# Mutating a nanobody against an antibiotic biosynthesis monooxygenase

The target is an antibiotic biosynthesis monooxygenase from Alphaproteobacteria.

Target sequence: MYKFIITIDCEPGTRARILARAPEAQKATRSEPGCLEYDFYACTDNPDRLVFVEAWIDEAAHAFHMEQAHTKSFISYHEQFHERFSFETINVAGSGRDEEQDHDD

Starting nanobody, numbered sequentially along the chain: QVQLQESGGGLVQAGGSLRLSCAASGRTHLLFTMGWFRQAPGKEREFVATVNWYTDRTVYADFVKGRFTLSRDNAKNMVYLQMNSLKPEDTAVYYCGASTISARNIRRSDMDYWGQGTQVTVSS

The predicted pose of the binder on its target:
Amino acid sequence: MYKFIITIDCEPGTRARILARAPEAQKATRSEPGCLEYDFYACTDNPDRLVFVEAWIDEAAHAFHMEQAHTKSFISYHEQFHERFSFETINVAGSGRDEEQDHDD
Amino acid sequence: QVQLQESGGGLVQAGGSLRLSCAASGRTHLLFTMGWFRQAPGKEREFVATVNWYTDRTVYADFVKGRFTLSRDNAKNMVYLQMNSLKPEDTAVYYCGASTISARNIRRSDMDYWGQGTQVTVSS
């Protein structure tokens, strides 16, 4: 499993514009082969921060996602509003989910 | 991992032009920012220019003053730095850098990957 968090620090007042596109992005992304999770979260006490969590069966599935037209379109859209976009891989060794679990959905 | 390879450096007279190239290979789907930094003898590595890999938004250091142009070819995972009106002060090793971060003010510490550098020498 290949899992990571993306943090977006938005320009003031713009988080809602990004989140308004989330249902469309989720529908398209969750339909891709090997997508396990694709979820958006708004920070409760910082109105200019959002997070989304991605999980993929493997890194190749995520690489395929990054080449899709809908992915590039969504990135181009939210880049207009972010001050910083960062990507952080989640290492969960010895806890919860691991690479040996089978995800038959 | 990501590997970066620069080319196009060399010796040129003041007022001349050079075009630097940087090829990215490996896990390039992780990259959001690529660009150029430079290091003159006895100085720290300093920002020159970056581009957002998905939006084409470019940022230039103030000393560039329109003399350098950054461009990219995503099909080949390449970025280019066209350097015109070169001055002796532009003499440095030019490094290609790449990052998984996109920011309005990308910093040297934000870069995750570096090439080995290519020497640019501008004679008076």

All structures and binding outcomes here come from computation, and none has been measured.

## Trial 1: L30V/S102T/R107G/D110N

L30V/S102T/R107G/D110N is predicted to bind far more weakly than its parent, the starting design. In the parent's CDR3, Ser102 hydrogen-bonds to target His82 and pairs backbones with strand residue Phe85, while Asp110 forms a salt bridge with target Arg84. In CDR1, Leu30 rests against target Phe87. The variant cannot be placed reliably, so its contacts are unknown. Removing Arg107 should ease repulsion from Arg84, but neutral Asn110 gives up the salt bridge.

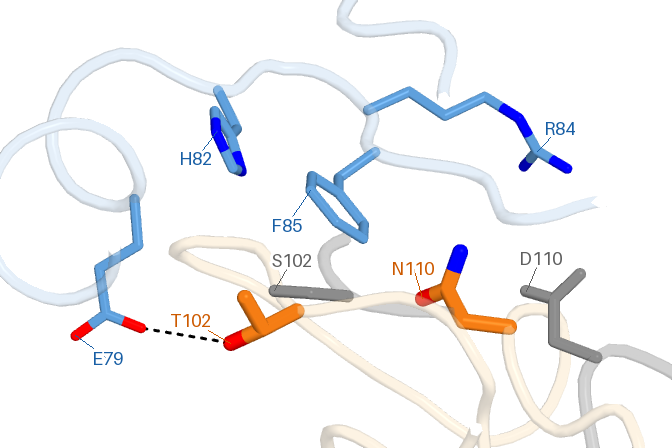
S102T and D110N near target Glu79, His82, Arg84 and Phe85, with old side chains gray, new ones orange and target residues blue. Throughout, dashed lines are the polar contacts of just the one model drawn; the discussion ignores those that don't recur across predictions.

## Trial 2: R27N/N52D/S102A/R107K

R27N/N52D/S102A/R107K is predicted to diminish binding sharply, and the model finds no dependable placement. The parent's Arg27 forms a salt bridge with target Glu59, which asparagine cannot do. Asp52 would put a negative charge where Asn52 meets target Glu79, and Ala102 lacks serine's hydroxyl. Any of these could contribute.

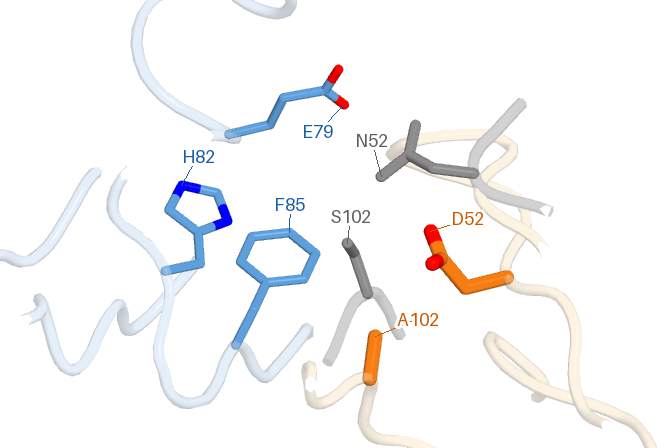
S102A and N52D with target Glu79, His82 and Phe85.

## Trial 3: D56G

D56G is predicted to be harmless, with no clear gain. Neither aspartate nor glycine at this CDR2 position keeps a lasting contact with the target, which fits the lack of effect. The parent is retained.

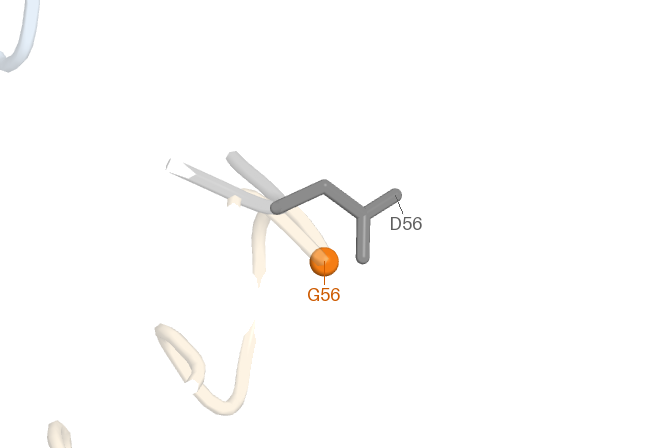
D56G, with no target residue near enough to draw.

## Trial 4: R104N

R104N is computed to be unfavorable. In CDR3, the parent's Arg104 forms a salt bridge with target Glu11, hydrogen-bonds to the backbone of Gln80, and lies along Glu83, pairing backbones with it. The variant's position is uncertain, but short, neutral asparagine probably lacks the reach and charge for this acidic patch.

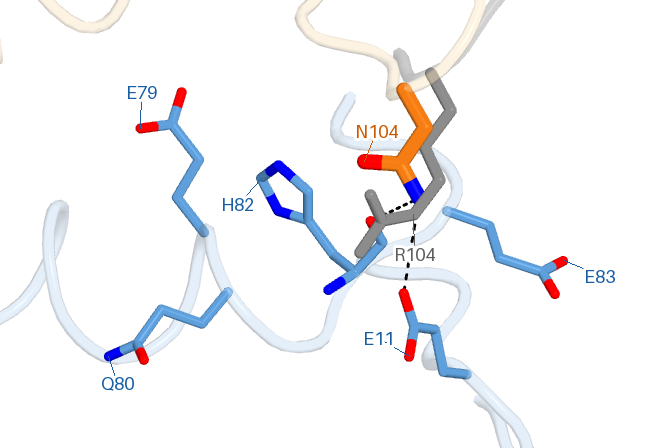
R104N among target Glu11, Glu79, Gln80, His82 and Glu83.

## Trial 5: S102V

With S102V alone, the nanobody is predicted to bind more weakly, and its placement becomes unreliable. Valine cannot reproduce serine's side-chain hydrogen bonding near target His82, and its branch may crowd the backbone pairing with Phe85. A need for a small, polar residue would also fit the threonine and alanine variants, although those carry other mutations.

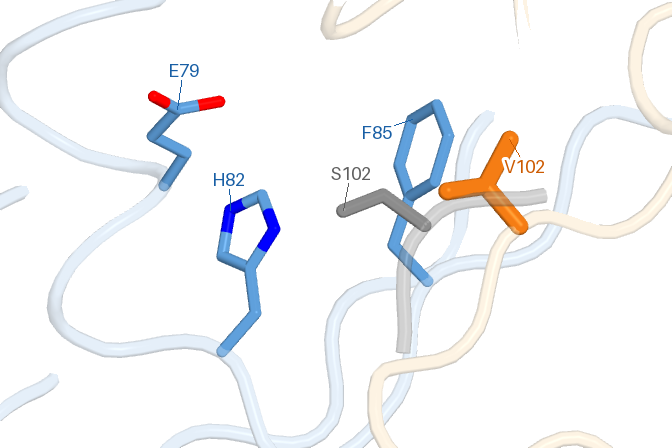
S102V beside target Glu79, His82 and Phe85.

## Trial 6: T55N/T100F

T55N/T100F is predicted to be harmful. The parent's Thr55, in CDR2, sits against target helix residues Ser76 and Glu79, while Thr100, in CDR3, only grazes Phe85 and Phe87. Both replacements are larger and might crowd the interface, but without a trustworthy modelled complex the cause stays open.

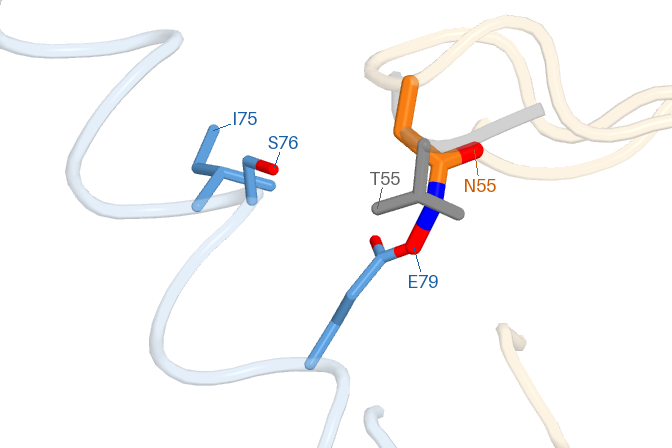
T55N next to target Ile75, Ser76 and Glu79.

## Trial 7: R57P

R57P is predicted to diminish binding greatly. The parent's Arg57 leans against target Glu79 and forms a salt bridge with it. Proline removes the charge and constrains the backbone at the end of CDR2. Either effect could explain why the variant finds no convincing position on the target.

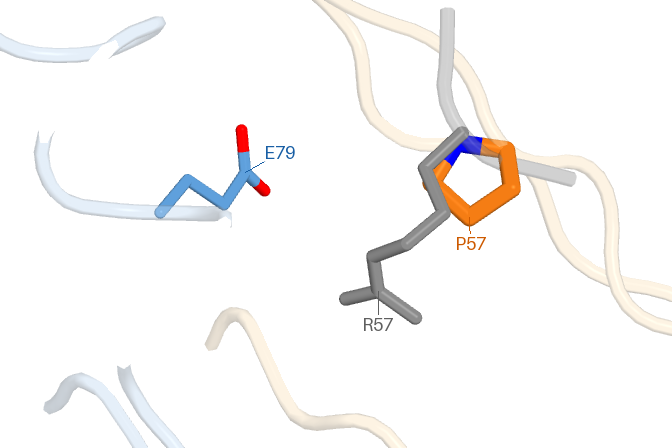
R57P with target Glu79.

## Trial 8: L31I

L31I is predicted to boost binding, and it becomes the parent. Neither leucine nor isoleucine at this CDR1 position touches the target consistently, so the contacts do not explain the gain. An effect on loop shape is possible, since the neighboring Phe32 lies against target Met66, Ile75 and Phe85.

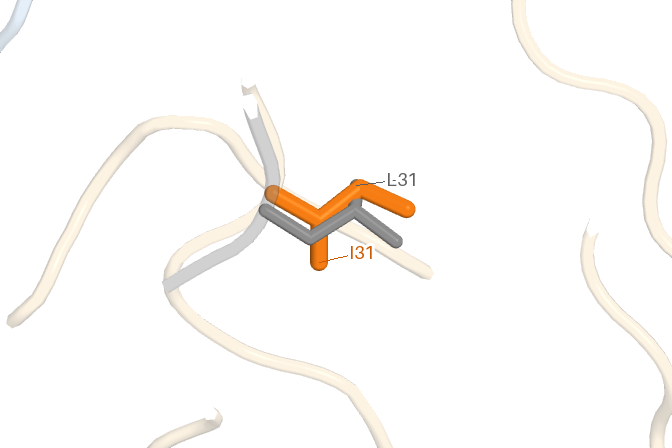
L31I, with no target residue within drawing range.

## Trial 9: T55S/R57F/I101E/A103R

T55S/R57F/I101E/A103R is computed to be unfavorable. Ser55 adds hydrogen bonds to target Glu79, but Phe57 loses arginine's salt bridge to that residue and makes no lasting contact. In CDR3, Glu101 gains a salt bridge with target Arg84, while Arg103 brings a like charge close to it and the bridge from the binder's Asp110 disappears. The new polar contacts apparently fail to offset the losses.

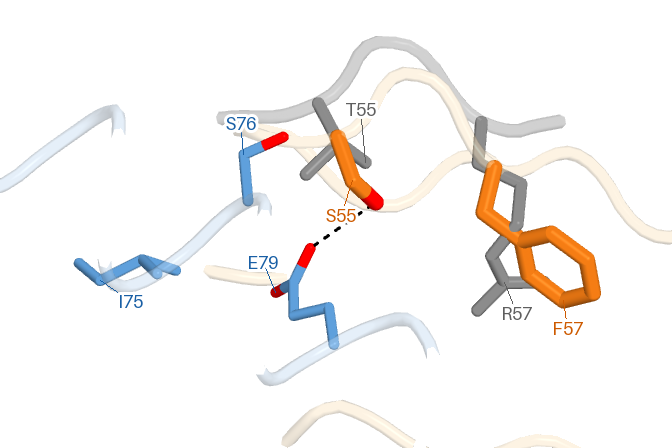
T55S and R57F by target Ile75, Ser76 and Glu79.

## Trial 10: R27L/N52S/R57N/I101P

R27L/N52S/R57N/I101P is predicted to bind much more weakly, with no reliable arrangement of the complex. It removes the arginines that pair with target Glu59 and Glu79. It also replaces Ile101, which rests on target Arg84 and Ser86, with a proline that could distort CDR3 beside its backbone pairing. These effects cannot be separated here.

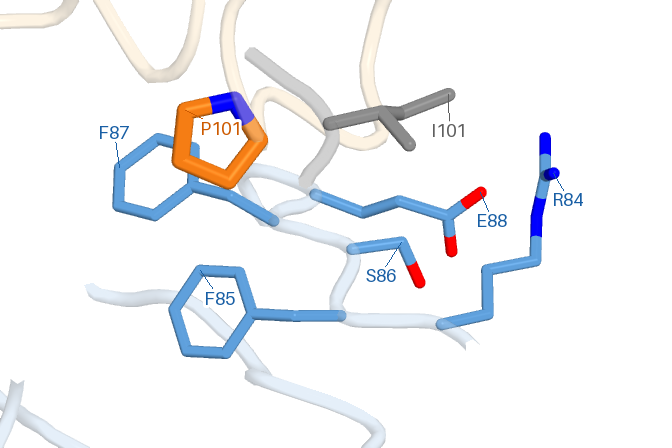
I101P, with the variant overlaid on the parent's pose, near target Arg84, Phe85, Ser86, Phe87 and Glu88.

## Trial 11: N52Y/W53R/D56G/R104K

N52Y/W53R/D56G/R104K is predicted to bind more tightly, and all four mutations carry forward. Lys104 keeps the backbone pairing with target Glu83 and forms a salt bridge with it, in place of arginine's bonds to Glu11, Gln80 and His82. Unlike asparagine, lysine remains long and positive.

Tyr52, Arg53 and Gly56 only brush target Glu79, but their loop shifts. The binder's Tyr54 leaves target Met66, settles against Ser76, and hydrogen-bonds through its backbone to Ser76 and Glu79. Thr55 and Arg57 lose some packing. The reseated CDR2 may underlie the gain, though no single mutation can be credited.

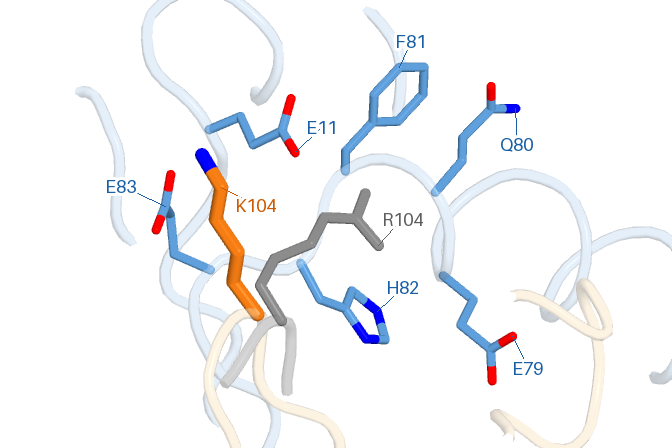
R104K amid target Glu11, Glu79, Gln80, Phe81, His82 and Glu83.

## Trial 12: L30I

L30I is predicted to leave binding about the same, so it is not adopted. Isoleucine meets target Phe87 as leucine does, suggesting that either hydrophobic shape serves. Small gains elsewhere, including a hydrogen bond from the binder's His29 to target Glu59, bring no clear benefit.

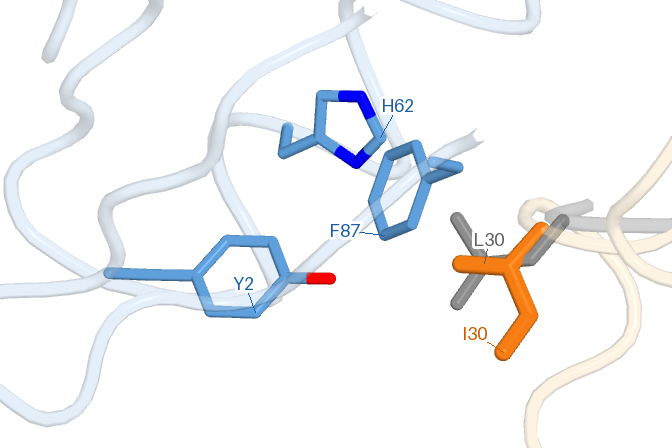
L30I with target Tyr2, His62 and Phe87.

## Trial 13: Y52N/A103S

Y52N/A103S is predicted to be very harmful. The restored Asn52 hydrogen-bonds to target Glu79, and Ser103 exchanges alanine's contact with Arg84 for a hydrogen bond to the Glu83 backbone. Meanwhile, the binder's Tyr54 slides back toward target Met66, losing Lys72 and Ser76. That shift may cost more than the new bonds supply.

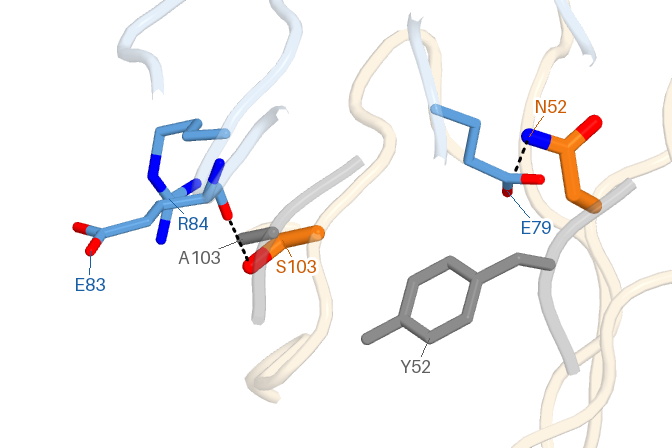
A103S and Y52N near target Glu79, Glu83 and Arg84.

## Trial 14: D110W

For D110W, the prediction is much weaker binding. The parent's Asp110 forms a salt bridge with target Arg84, whereas tryptophan scarcely reaches that residue. Hydrogen bonds from the binder's Tyr54 to target Glu79 and from Ser102 to His82 also vanish. This single mutation suggests that a negative partner for Arg84 matters, although tryptophan's bulk may add to the loss.

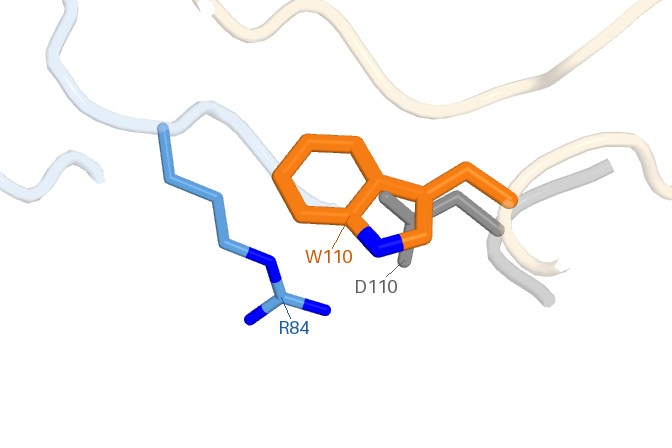
D110W with target Arg84.

## Trial 15: Y52N/Y54F

Y52N/Y54F is computed to be strongly unfavorable. The parent's Tyr54 lies along target Lys72, Ile75, Ser76 and Glu79, with backbone hydrogen bonds to the last two. Phe54 touches only Met66 and Ile75. Asn52 and Arg57 gain bonds to Glu79, while Thr55 loses its backbone bond there. A similar shift occurs in trial 13 with Tyr54 intact, so the shared loss of Tyr52 is a plausible cause, and the missing hydroxyl at 54 cannot be singled out.

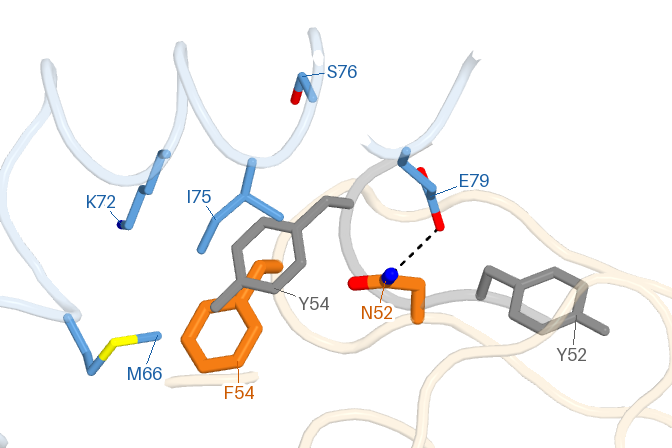
Y54F and Y52N along target Met66, Lys72, Ile75, Ser76 and Glu79.

## Trial 16: S102R/K104L

S102R/K104L is predicted to diminish binding severely, and the model cannot settle on a placement. Both positions pair backbones with the target strand, at Phe85 and Glu83 respectively. Arginine is probably too large for serine's site, and leucine cannot form lysine's salt bridge with Glu83. Both readings agree with the earlier single mutations.

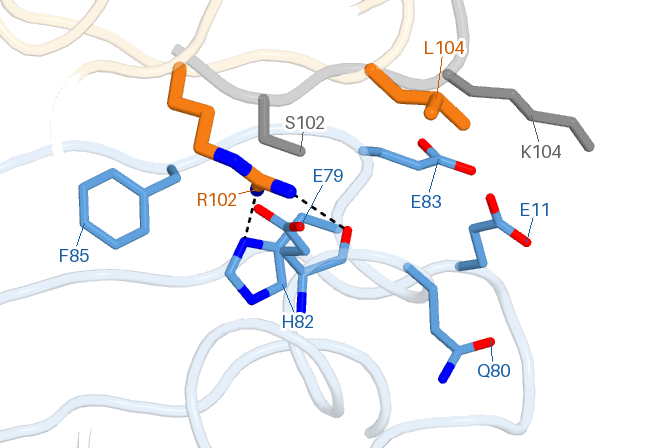
S102R and K104L near target Glu11, Glu79, Gln80, His82, Glu83 and Phe85.

## Trial 17: T33D/T55G

T33D/T55G is predicted to be helpful and becomes the parent. Position 33, in CDR1, has no persistent target contact before or after. Gly55 gives up threonine's side-chain contacts with target Glu79 and Gln80 but keeps the backbone hydrogen bond to Glu79. The binder's Tyr52 now rests against target Glu79 and His82 and hydrogen-bonds to the His82 backbone.

Elsewhere, Leu30 loses target Phe87, Ile101 loses Arg84, and Tyr54 loses its bond to Ser76. Glycine may let CDR2 settle more closely, but an indirect contribution from Asp33 cannot be excluded.

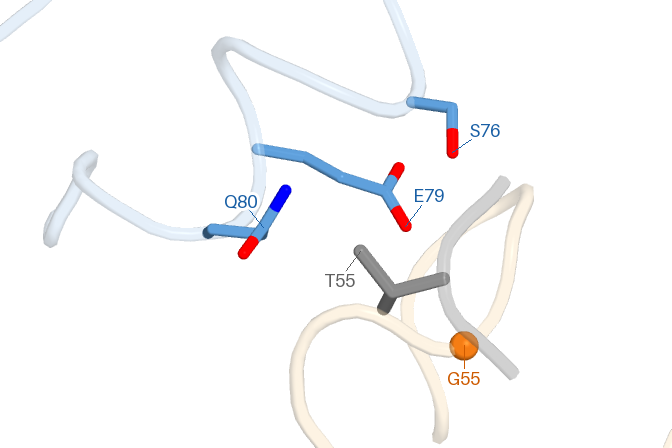
T55G beside target Ser76, Glu79 and Gln80.

## Trial 18: Y54H/K104H

Y54H/K104H is predicted to bind far more weakly, so the parent stays. His54 keeps tyrosine's contacts with target Lys72, Ile75, Ser76 and Glu79. His104 keeps the backbone pairing with target Glu83 but no longer lies against that residue, and Ser102 gains contact with Phe85. These modest changes do not readily explain so large a loss. Histidine's smaller surface at 54, or its shorter and mostly neutral side chain at 104, may matter.

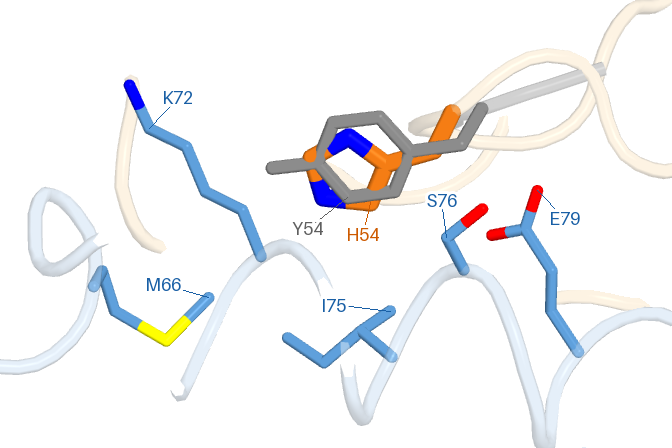
Y54H against target Met66, Lys72, Ile75, Ser76 and Glu79.

## The resulting design

The best design is the one from trial 17, carrying L31I/T33D/N52Y/W53R/T55G/D56G/R104K. It is predicted to bind far more tightly than the starting nanobody, and its interface is modelled with confidence.

Final sequence: QVQLQESGGGLVQAGGSLRLSCAASGRTHLIFDMGWFRQAPGKEREFVATVYRYGGRTVYADFVKGRFTLSRDNAKNMVYLQMNSLKPEDTAVYYCGASTISAKNIRRSDMDYWGQGTQVTVSS

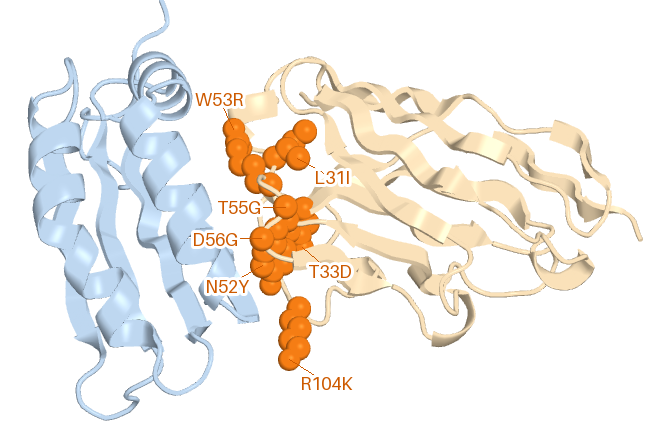
The whole final complex, with the target pale blue, the binder pale orange and side chains that differ from the start as orange spheres.

## What this target wants from a binder

Along the target strand, the predictions favor a CDR3 that pairs backbones with Glu83 and Phe85. That means small, polar serine at binder position 102, a long positive side chain at 104, and aspartate at 110 to meet target Arg84. Thr100, Ile101 and Ala103 cover target Phe87, Ser86 and Arg84.

Along the helix from target Lys72 to Glu79, they favor a CDR2 with tyrosines at 52 and 54 and glycines at 55 and 56, whose backbones hydrogen-bond to Glu79. Arg57 ends up paired with target Glu11, and every variant that replaces it is predicted to bind more weakly. Most of these CDR2 preferences rest on combined mutations.

In CDR1, the favored design keeps Arg27 and His29 at target Glu59, and aromatic Phe32 against Met66, Ile75 and Phe85, though none is tested alone. Isoleucine is preferred at 31 despite making no steady contact.

The predictions argue against enlarging Ser102, putting proline at 57, returning Tyr52 to asparagine, or removing the charges at 104 and 110. They also caution against accepting a new hydrogen bond or salt bridge when the loops lose established contacts along with it.